# Designing a minibinder for an ACT domain-containing protein

The target is an ACT domain-containing protein from unclassified Candidatus Omnitrophota.

Target sequence: MITRIGRGKEISVGVINEVGALAKITSFLVNHSINIEAILGYATEEGQQAGLLFITDDNFSAIEALTEGGYHEVRENDVLIVEVENKPGSLKNISECLAGNSININYLYCTTCSEGCPAKVVLSTSNNNIAAKLLAEA

Starting binder: SLNLSLGMTIDEAAAALEADGWTFDEDDDVWRKDGSTVMVWYDEDTDKVTMIAYSNRKYLRPN

In silico complex, binder last:
Amino acid sequence: MITRIGRGKEISVGVINEVGALAKITSFLVNHSINIEAILGYATEEGQQAGLLFITDDNFSAIEALTEGGYHEVRENDVLIVEVENKPGSLKNISECLAGNSININYLYCTTCSEGCPAKVVLSTSNNNIAAKLLAEA
Amino acid sequence: SLNLSLGMTIDEAAAALEADGWTFDEDDDVWRKDGSTVMVWYDEDTDKVTMIAYSNRKYLRPN
Repeated sequence: MITRIGRGKEISVGVINEVGALAKITSFLVNHSINIEAILGYATEEGQQAGLLFITDDNFSAIEALTEGGYHEVRENDVLIVEVENKPGSLKNISECLAGNSININYLYCTTCSEGCPAKVVLSTSNNNIAAKLLAEA
Repeated sequence: SLNLSLGMTIDEAAAALEADGWTFDEDDDVWRKDGSTVMVWYDEDTDKVTMIAYSNRKYLRPN
């Protein structure tokens, strides 16, 4: 069951896909004490694009640190942050609700928070405004 | 559809994905269906799923 729906500004950091590229970014974030609430690494063919998507509680500080650290492909993406009860069918309900209303999911990633709180789903769709309304009525 | 949840076992996640027509790609360690991907992470001590990621074919892996 969905317990909360919010908006977020996801940070995207792009780099060239080399051995250790994503580990280097994640180490950088940890070393600068950037709070990571959700994170996803992606990569394509070696020598091509790789990157990190993450949610933090202070985008200004995170972007400033990344820029000063020499990361130049830094962007913010509008996303939904959907908190769900960690029960069977929680992701299925989201995917079926949106598909039944012709909203495509570009990507999502789901991670836990501390014990006793709902799971957090970071969600990018073809229309986040409509998706948020649809999921709120579900 | 994504019939998955955090805290299920990796075997339960694999069974749910197979039942919904996903195929596991051992070379890339991802589940694939119609160009879309699902990645599943788990705690190797408990075999419980800790993170799930889904991508439509054009966003996180180029076709």

All structures and binding changes here are computed, and none has been checked by experiment.

## The N-terminal loop and the pairing strand

With arginine in place of both Leu2 and Ala53, is the binder predicted to attach better? Leu2 touches target Leu91 and hydrogen-bonds through its backbone to Lys92 and Ser95. Ala53, on the strand that pairs with the target, meets target Leu40 and Tyr109.

No, it is predicted to attach far less well. No reliable bound arrangement emerges. Long, charged side chains probably suit these nonpolar surfaces poorly, though either substitution could be responsible.

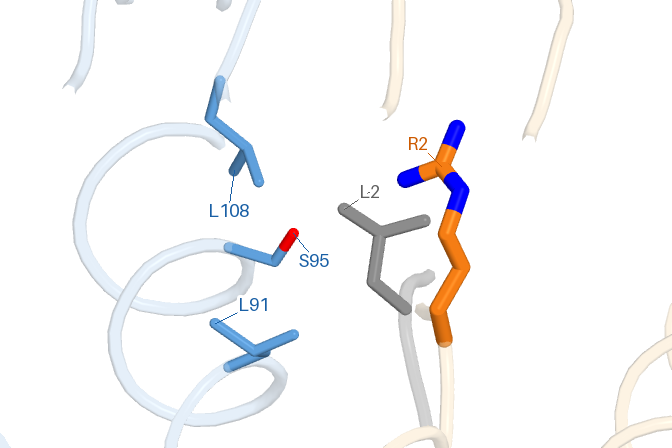
Arginine in place of Leu2 near target Leu91, Ser95 and Leu108, with the old side chain gray, the new orange and target residues blue. These views use one predicted model apiece and draw its polar contacts as dashes; the text goes by what most predictions agree on, which may be fewer bonds.

Could valine in place of Ile52 and histidine in place of Asn56 tighten the modelled hold? Strand residue Ile52 touches target Leu91 and pairs its backbone with Cys110, while loop residue Asn56 pairs with target Asn106.

No, the predicted hold is looser. Both positions keep their partners, so the contacts leave the loss unexplained. The starting binder remains the working design.

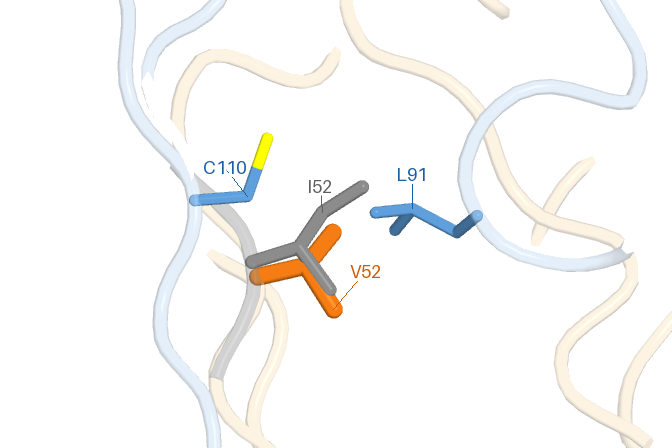
Valine in place of Ile52, beside target Leu91 and Cys110.

Is any binding benefit expected from lysine in place of Leu2 and methionine in place of Leu4? Leu2 rests against target Leu91, which Leu4 only grazes.

None: the pair is a large predicted liability. The mutant finds no convincing position on the target, and a charge at position 2 is again a plausible cause.

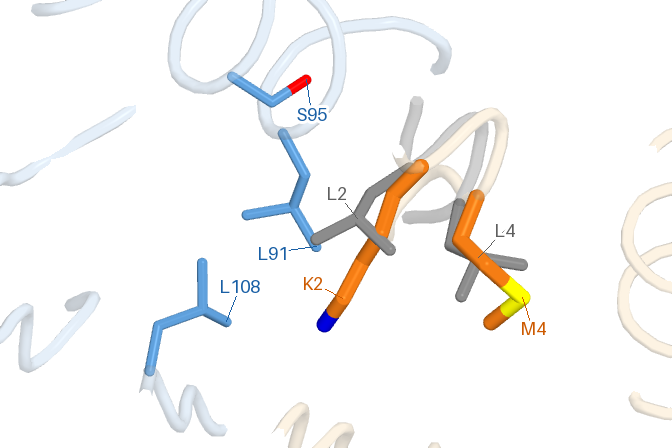
Lysine in place of Leu2 and methionine in place of Leu4, near target Leu91, Ser95 and Leu108.

## The loops at either end

Asparagine in place of Arg57 and glutamine in place of Asn63 would impair predicted recognition: true? Both original residues lie in the binder's C-terminal loop, without lasting target contacts.

Not true; recognition is predicted to improve, and this mutant becomes the working design. Asn57 brushes target Asn106, while Gln63 hydrogen-bonds to the backbone of target Ile39 and Gly41 and touches Ile39 and Leu52. Glutamine's extra reach may anchor the tail, although neither substitution is tested alone.

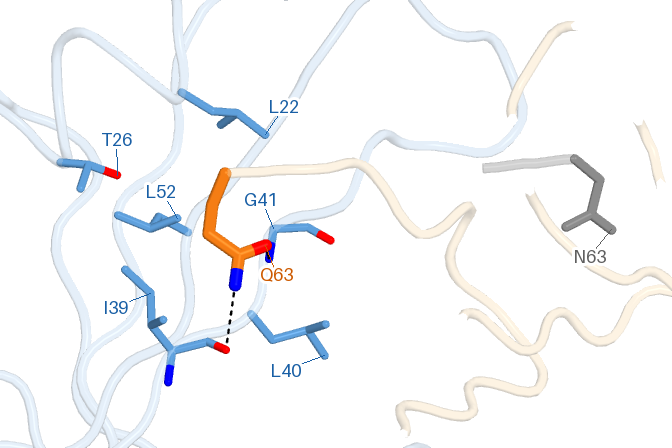
Glutamine in place of Asn63 near target Ile39, Gly41 and Leu52, with the old binder laid onto the new pose.

True or false: with glutamate in place of Leu2 and serine in place of Ala53, predicted binding falls below that of the working design? Leu2 here touches target Ser95 and Leu108, and Ala53 meets target Leu40 and Tyr109.

True, it is predicted to bind far less well. Ser53 keeps its neighbours, but Glu2 merely skims target Lys92. The binder shifts, and its Thr50 loses a backbone bond to target Thr112, suggesting that leucine helps seat the strand.

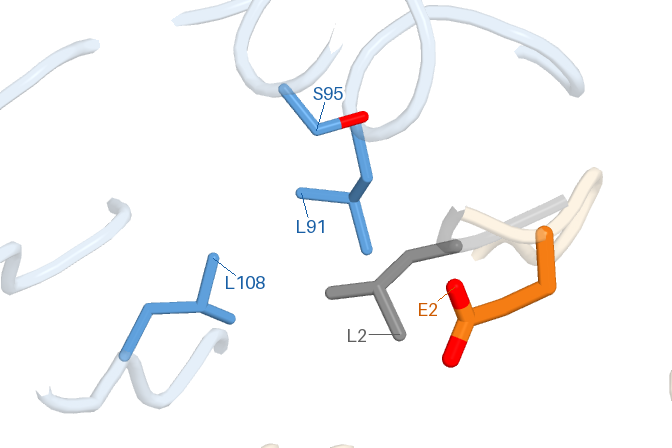
Glutamate in place of Leu2, near target Leu91, Ser95 and Leu108.

Would glutamate in place of both Leu2 and Lys58 mature the computed affinity? Leu2 lies against target Ser95 and Leu108, and Lys58 against target Tyr42.

No, predicted affinity erodes sharply. Glu58 has no stable partner, Glu2 hardly reaches target Lys92, and the binder's Thr50 bond disappears again. The repeated pattern points toward Glu2.

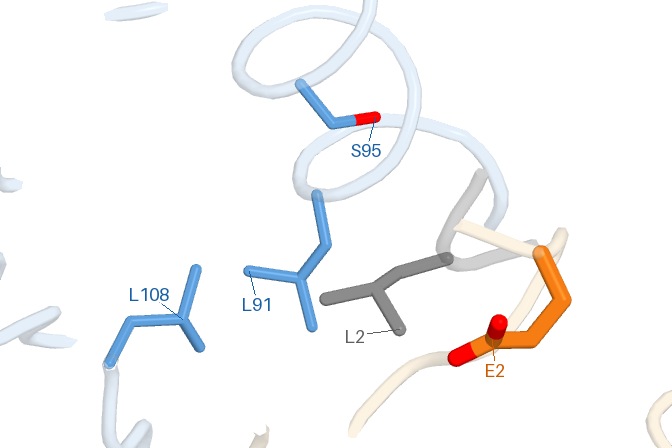
Glutamate in place of Leu2, with target Leu91, Ser95 and Leu108.

Is the binder expected to attach better with proline in place of Lys58 and lysine in place of Tyr59? Lys58 touches target Tyr42, and Tyr59 shares a backbone bond with target Ala43.

Yes, it is predicted to attach better, and both substitutions are carried forward. Pro58 grazes target Glu45, Lys59 bonds to that residue's backbone, and binder Arg32 gains a salt bridge to it, although binder Asp28 brings a like charge close. Proline may stiffen the loop in a useful shape.

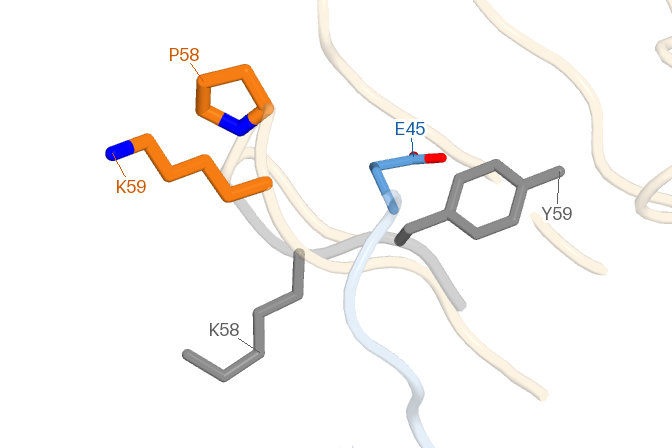
Proline in place of Lys58 and lysine in place of Tyr59 near target Glu45, with the old binder laid onto the new pose.

## Along and beside the target's sheet

Could glutamate in place of Leu6 and arginine in place of Met51 give a tighter predicted hold? Leu6 covers target Cys110, Thr111, Thr112 and Ala119, while Met51 lies across target Leu40 and Tyr109.

No, the modelled hold is much looser. Glu6 retains only target Cys110 and Thr112, and Arg51 turns to target Thr111 and the backbone of Ile39. Its new hydrogen bond probably cannot repay the lost nonpolar contact.

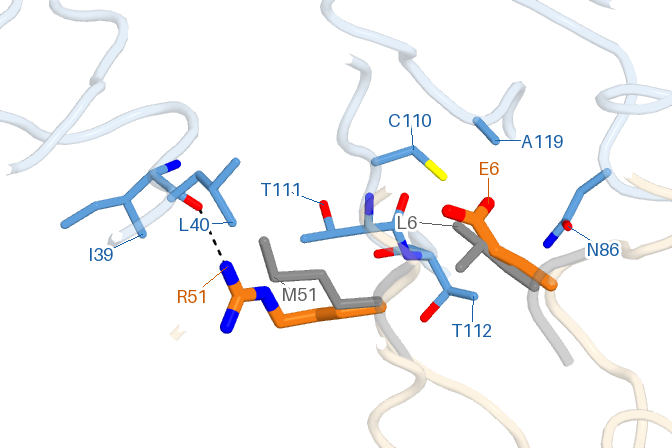
Glutamate in place of Leu6 and arginine in place of Met51, near target Ile39, Leu40, Cys110 and Thr112.

Is there any predicted benefit from arginine in place of Leu6 and leucine in place of Ala53? Leu6 occupies the patch around target Cys110, and Ala53 touches target Leu40.

None; the pair is a severe predicted liability, with no dependable bound structure. Burying a charge at position 6, crowding at position 53, or both could explain it.

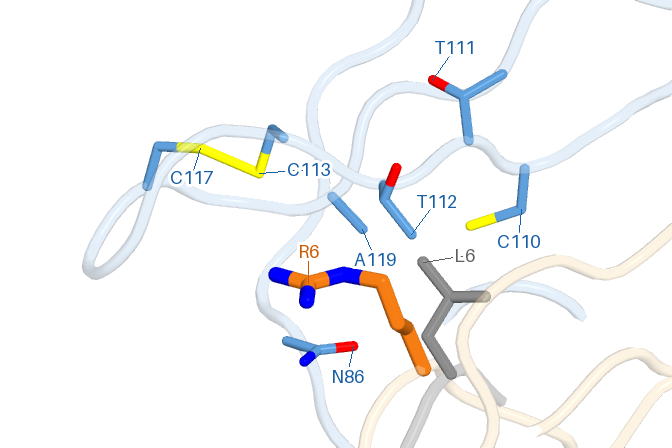
Arginine in place of Leu6, near target Cys110, Thr111, Thr112 and Ala119.

Tyrosine in place of Leu2 and lysine in place of Arg32 would impair modelled recognition: true? Leu2 nestles against target Leu91 and Leu108, while Arg32, on the binder's second strand, forms the salt bridge to target Glu45.

True, predicted recognition is greatly impaired. Tyr2 keeps its backbone bond to target Lys92 but leaves both leucines, and Lys32 makes no lasting contact. The aromatic ring may fit poorly where leucine sits.

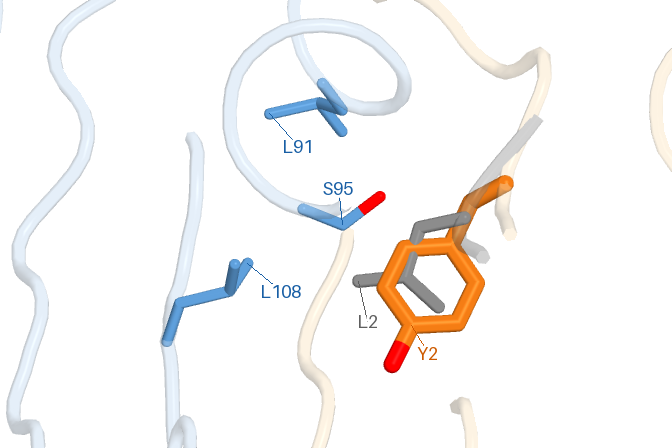
Tyrosine in place of Leu2, near target Leu91, Ser95 and Leu108.

## The tail tip and the N-terminal loop

True or false: with isoleucine in place of Leu2 and leucine in place of Gln63, predicted binding weakens? Leu2 touches target Leu91 and Leu108. Gln63 now touches target Leu22, Tyr42 and Ala43, with a backbone bond to Gly41.

False; it is predicted to bind about as well, and the working design stays. Ile2 still meets target Leu91, Leu63 touches target Leu22, Gly41, Tyr42 and Ala50, and both keep their backbone bonds. Position 2 appears to accept another branched aliphatic residue.

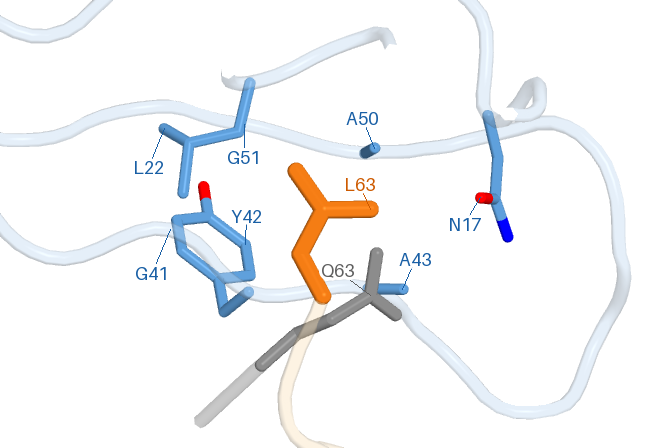
Leucine in place of Gln63, near target Leu22, Gly41, Tyr42 and Ala50.

Would phenylalanine in place of Tyr54 and leucine in place of Gln63 count as affinity-maturing in the model? Tyr54 touches target Ile105 and Leu108, pairing with the latter's backbone, while Gln63 bonds to target Gly41.

No, computed affinity stays flat, and neither substitution is kept. Phe54 preserves the contacts, suggesting that the hydroxyl is dispensable. Leu63 loses the backbone bond but rests against target Gly41, Tyr42 and Ala50.

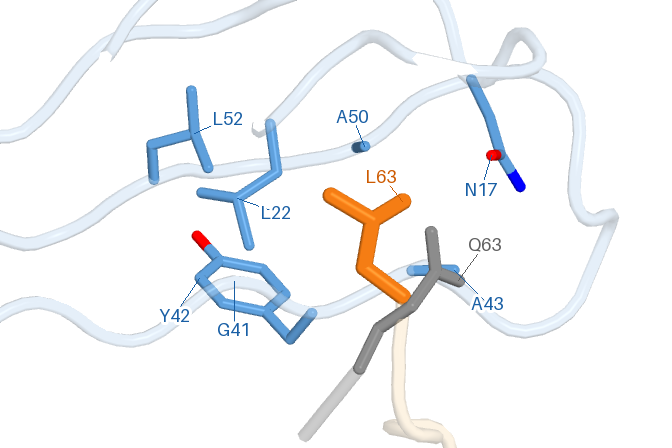
Leucine in place of Gln63, beside target Gly41, Tyr42 and Ala50.

Does predicted attachment improve with leucine in place of Asn3 and alanine in place of Ser5? Asn3 contacts target Lys92, and Ser5 lightly brushes target Lys87 and Pro88.

No, the mutant is expected to attach less well. Leu3 keeps its partner and Ala5 settles against both of its neighbours, but binder Leu2 loses its bond to target Ser95 and its contact with Leu108. Disturbing Leu2 may outweigh those gains.

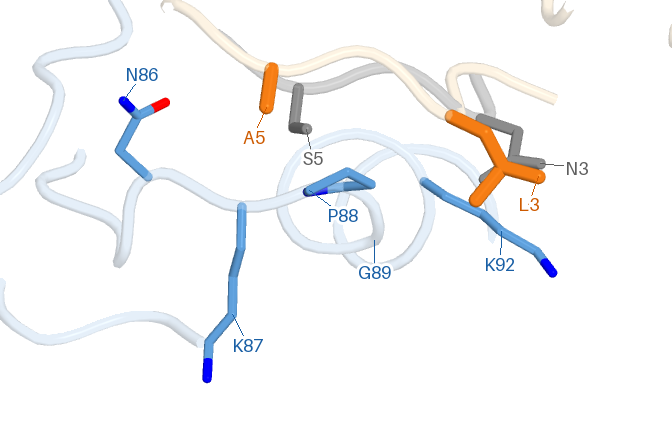
Leucine in place of Asn3 and alanine in place of Ser5, near target Lys87, Pro88 and Lys92.

Could leucine in place of both Ile10 and Gln63 tighten the computed hold? Ile10, in the binder's helix, has no regular target partner, while Gln63 sits by target Leu22, Gly41, Tyr42 and Ala43.

No, the predicted hold stays similar, and the working design is unchanged. Leu10 remains out of contact, and Leu63 meets target Gly41, Tyr42 and Ala50. Every Leu63 mutant loses binder Arg32's salt bridge without an overall penalty, so that bridge seems inessential.

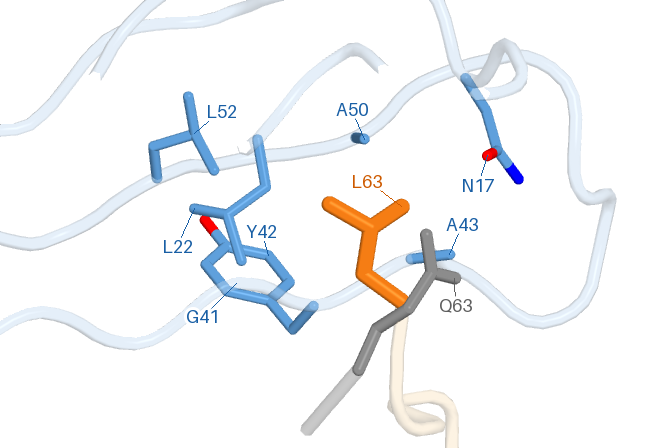
Leucine in place of Gln63, with target Leu22, Gly41, Tyr42 and Ala50.

Is any benefit predicted from phenylalanine in place of Leu6 and aspartate in place of Gly7? Leu6 covers target Cys110 through Thr112 and Ala119, while Gly7 has no consistent contact.

Yes, there is a predicted benefit, and both substitutions join the working design. Phe6 keeps target Cys110 through Thr112 and trades Ala119 for Asn86, while Asp7 meets target Pro88. Farther away, binder Leu60 gains target Leu53 and Tyr107. The broader ring may cover its patch better, though Asp7 could also contribute.

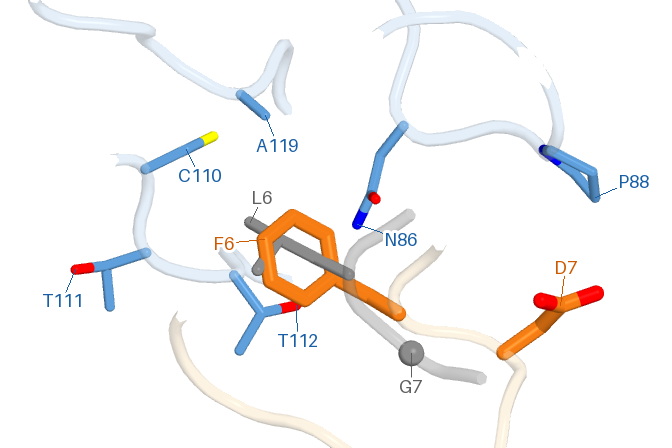
Phenylalanine in place of Leu6 and aspartate in place of Gly7, near target Asn86, Pro88, Cys110 and Thr112.

Asparagine in place of Ser1 and arginine in place of Leu4 would impair predicted recognition: true? Ser1 hydrogen-bonds to target Glu96, and Leu4 only grazes target Leu91.

True, predicted recognition suffers badly, and no trustworthy bound arrangement emerges. Those modest contacts hardly explain so large a loss; perhaps Leu4 helps shape the binder's own loop.

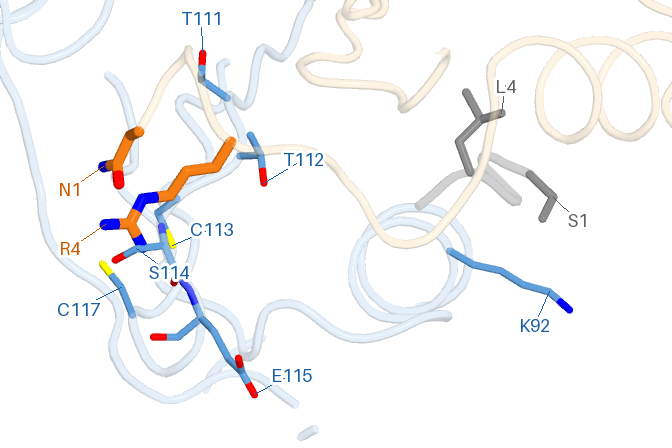
Asparagine in place of Ser1 and arginine in place of Leu4 near target Lys92, Thr112 and Glu115, with the mutant laid onto the earlier pose.

## What this target wants

The best design carries Phe6, Asp7, Asn57, Pro58, Lys59 and Gln63, and is predicted to bind far better than the starting binder.

Final binder: SLNLSFDMTIDEAAAALEADGWTFDEDDDVWRKDGSTVMVWYDEDTDKVTMIAYSNNPKLRPQ

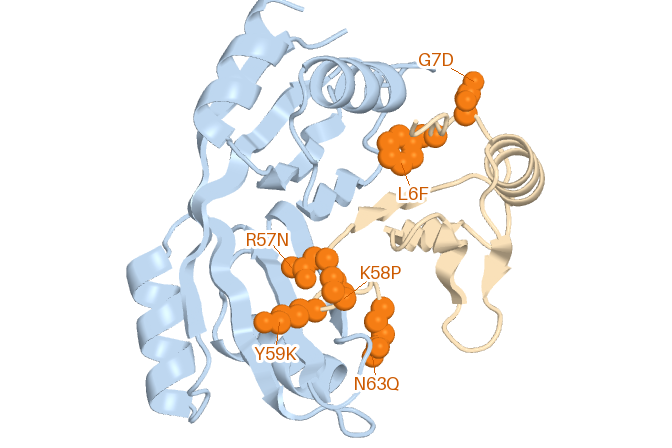
The final complex, with the target pale blue, the binder pale orange and side chains that differ from the start as orange spheres.

The predictions favor a binder whose backbone at positions 50, 52, 54 and 56 pairs with target Thr112, Cys110, Leu108 and Asn106. Nonpolar side chains at 51 to 53 and an aromatic ring at 54 cover the adjoining surface.

In the binder's N-terminal loop, they favor leucine or isoleucine at position 2 and a large hydrophobic residue at 6, best seen as Phe6 alongside Asp7. In the tail, they favor Pro58 with Lys59 near target Glu45, and Asn57 with glutamine or leucine at 63, which reaches target Gly41.

They disfavor mutants with charges at binder positions 2, 4, 6, 51 or 53, tyrosine at 2, or neighbouring changes that unseat Leu2. Because every substitution is tested with a partner, these preferences for individual positions remain inferences.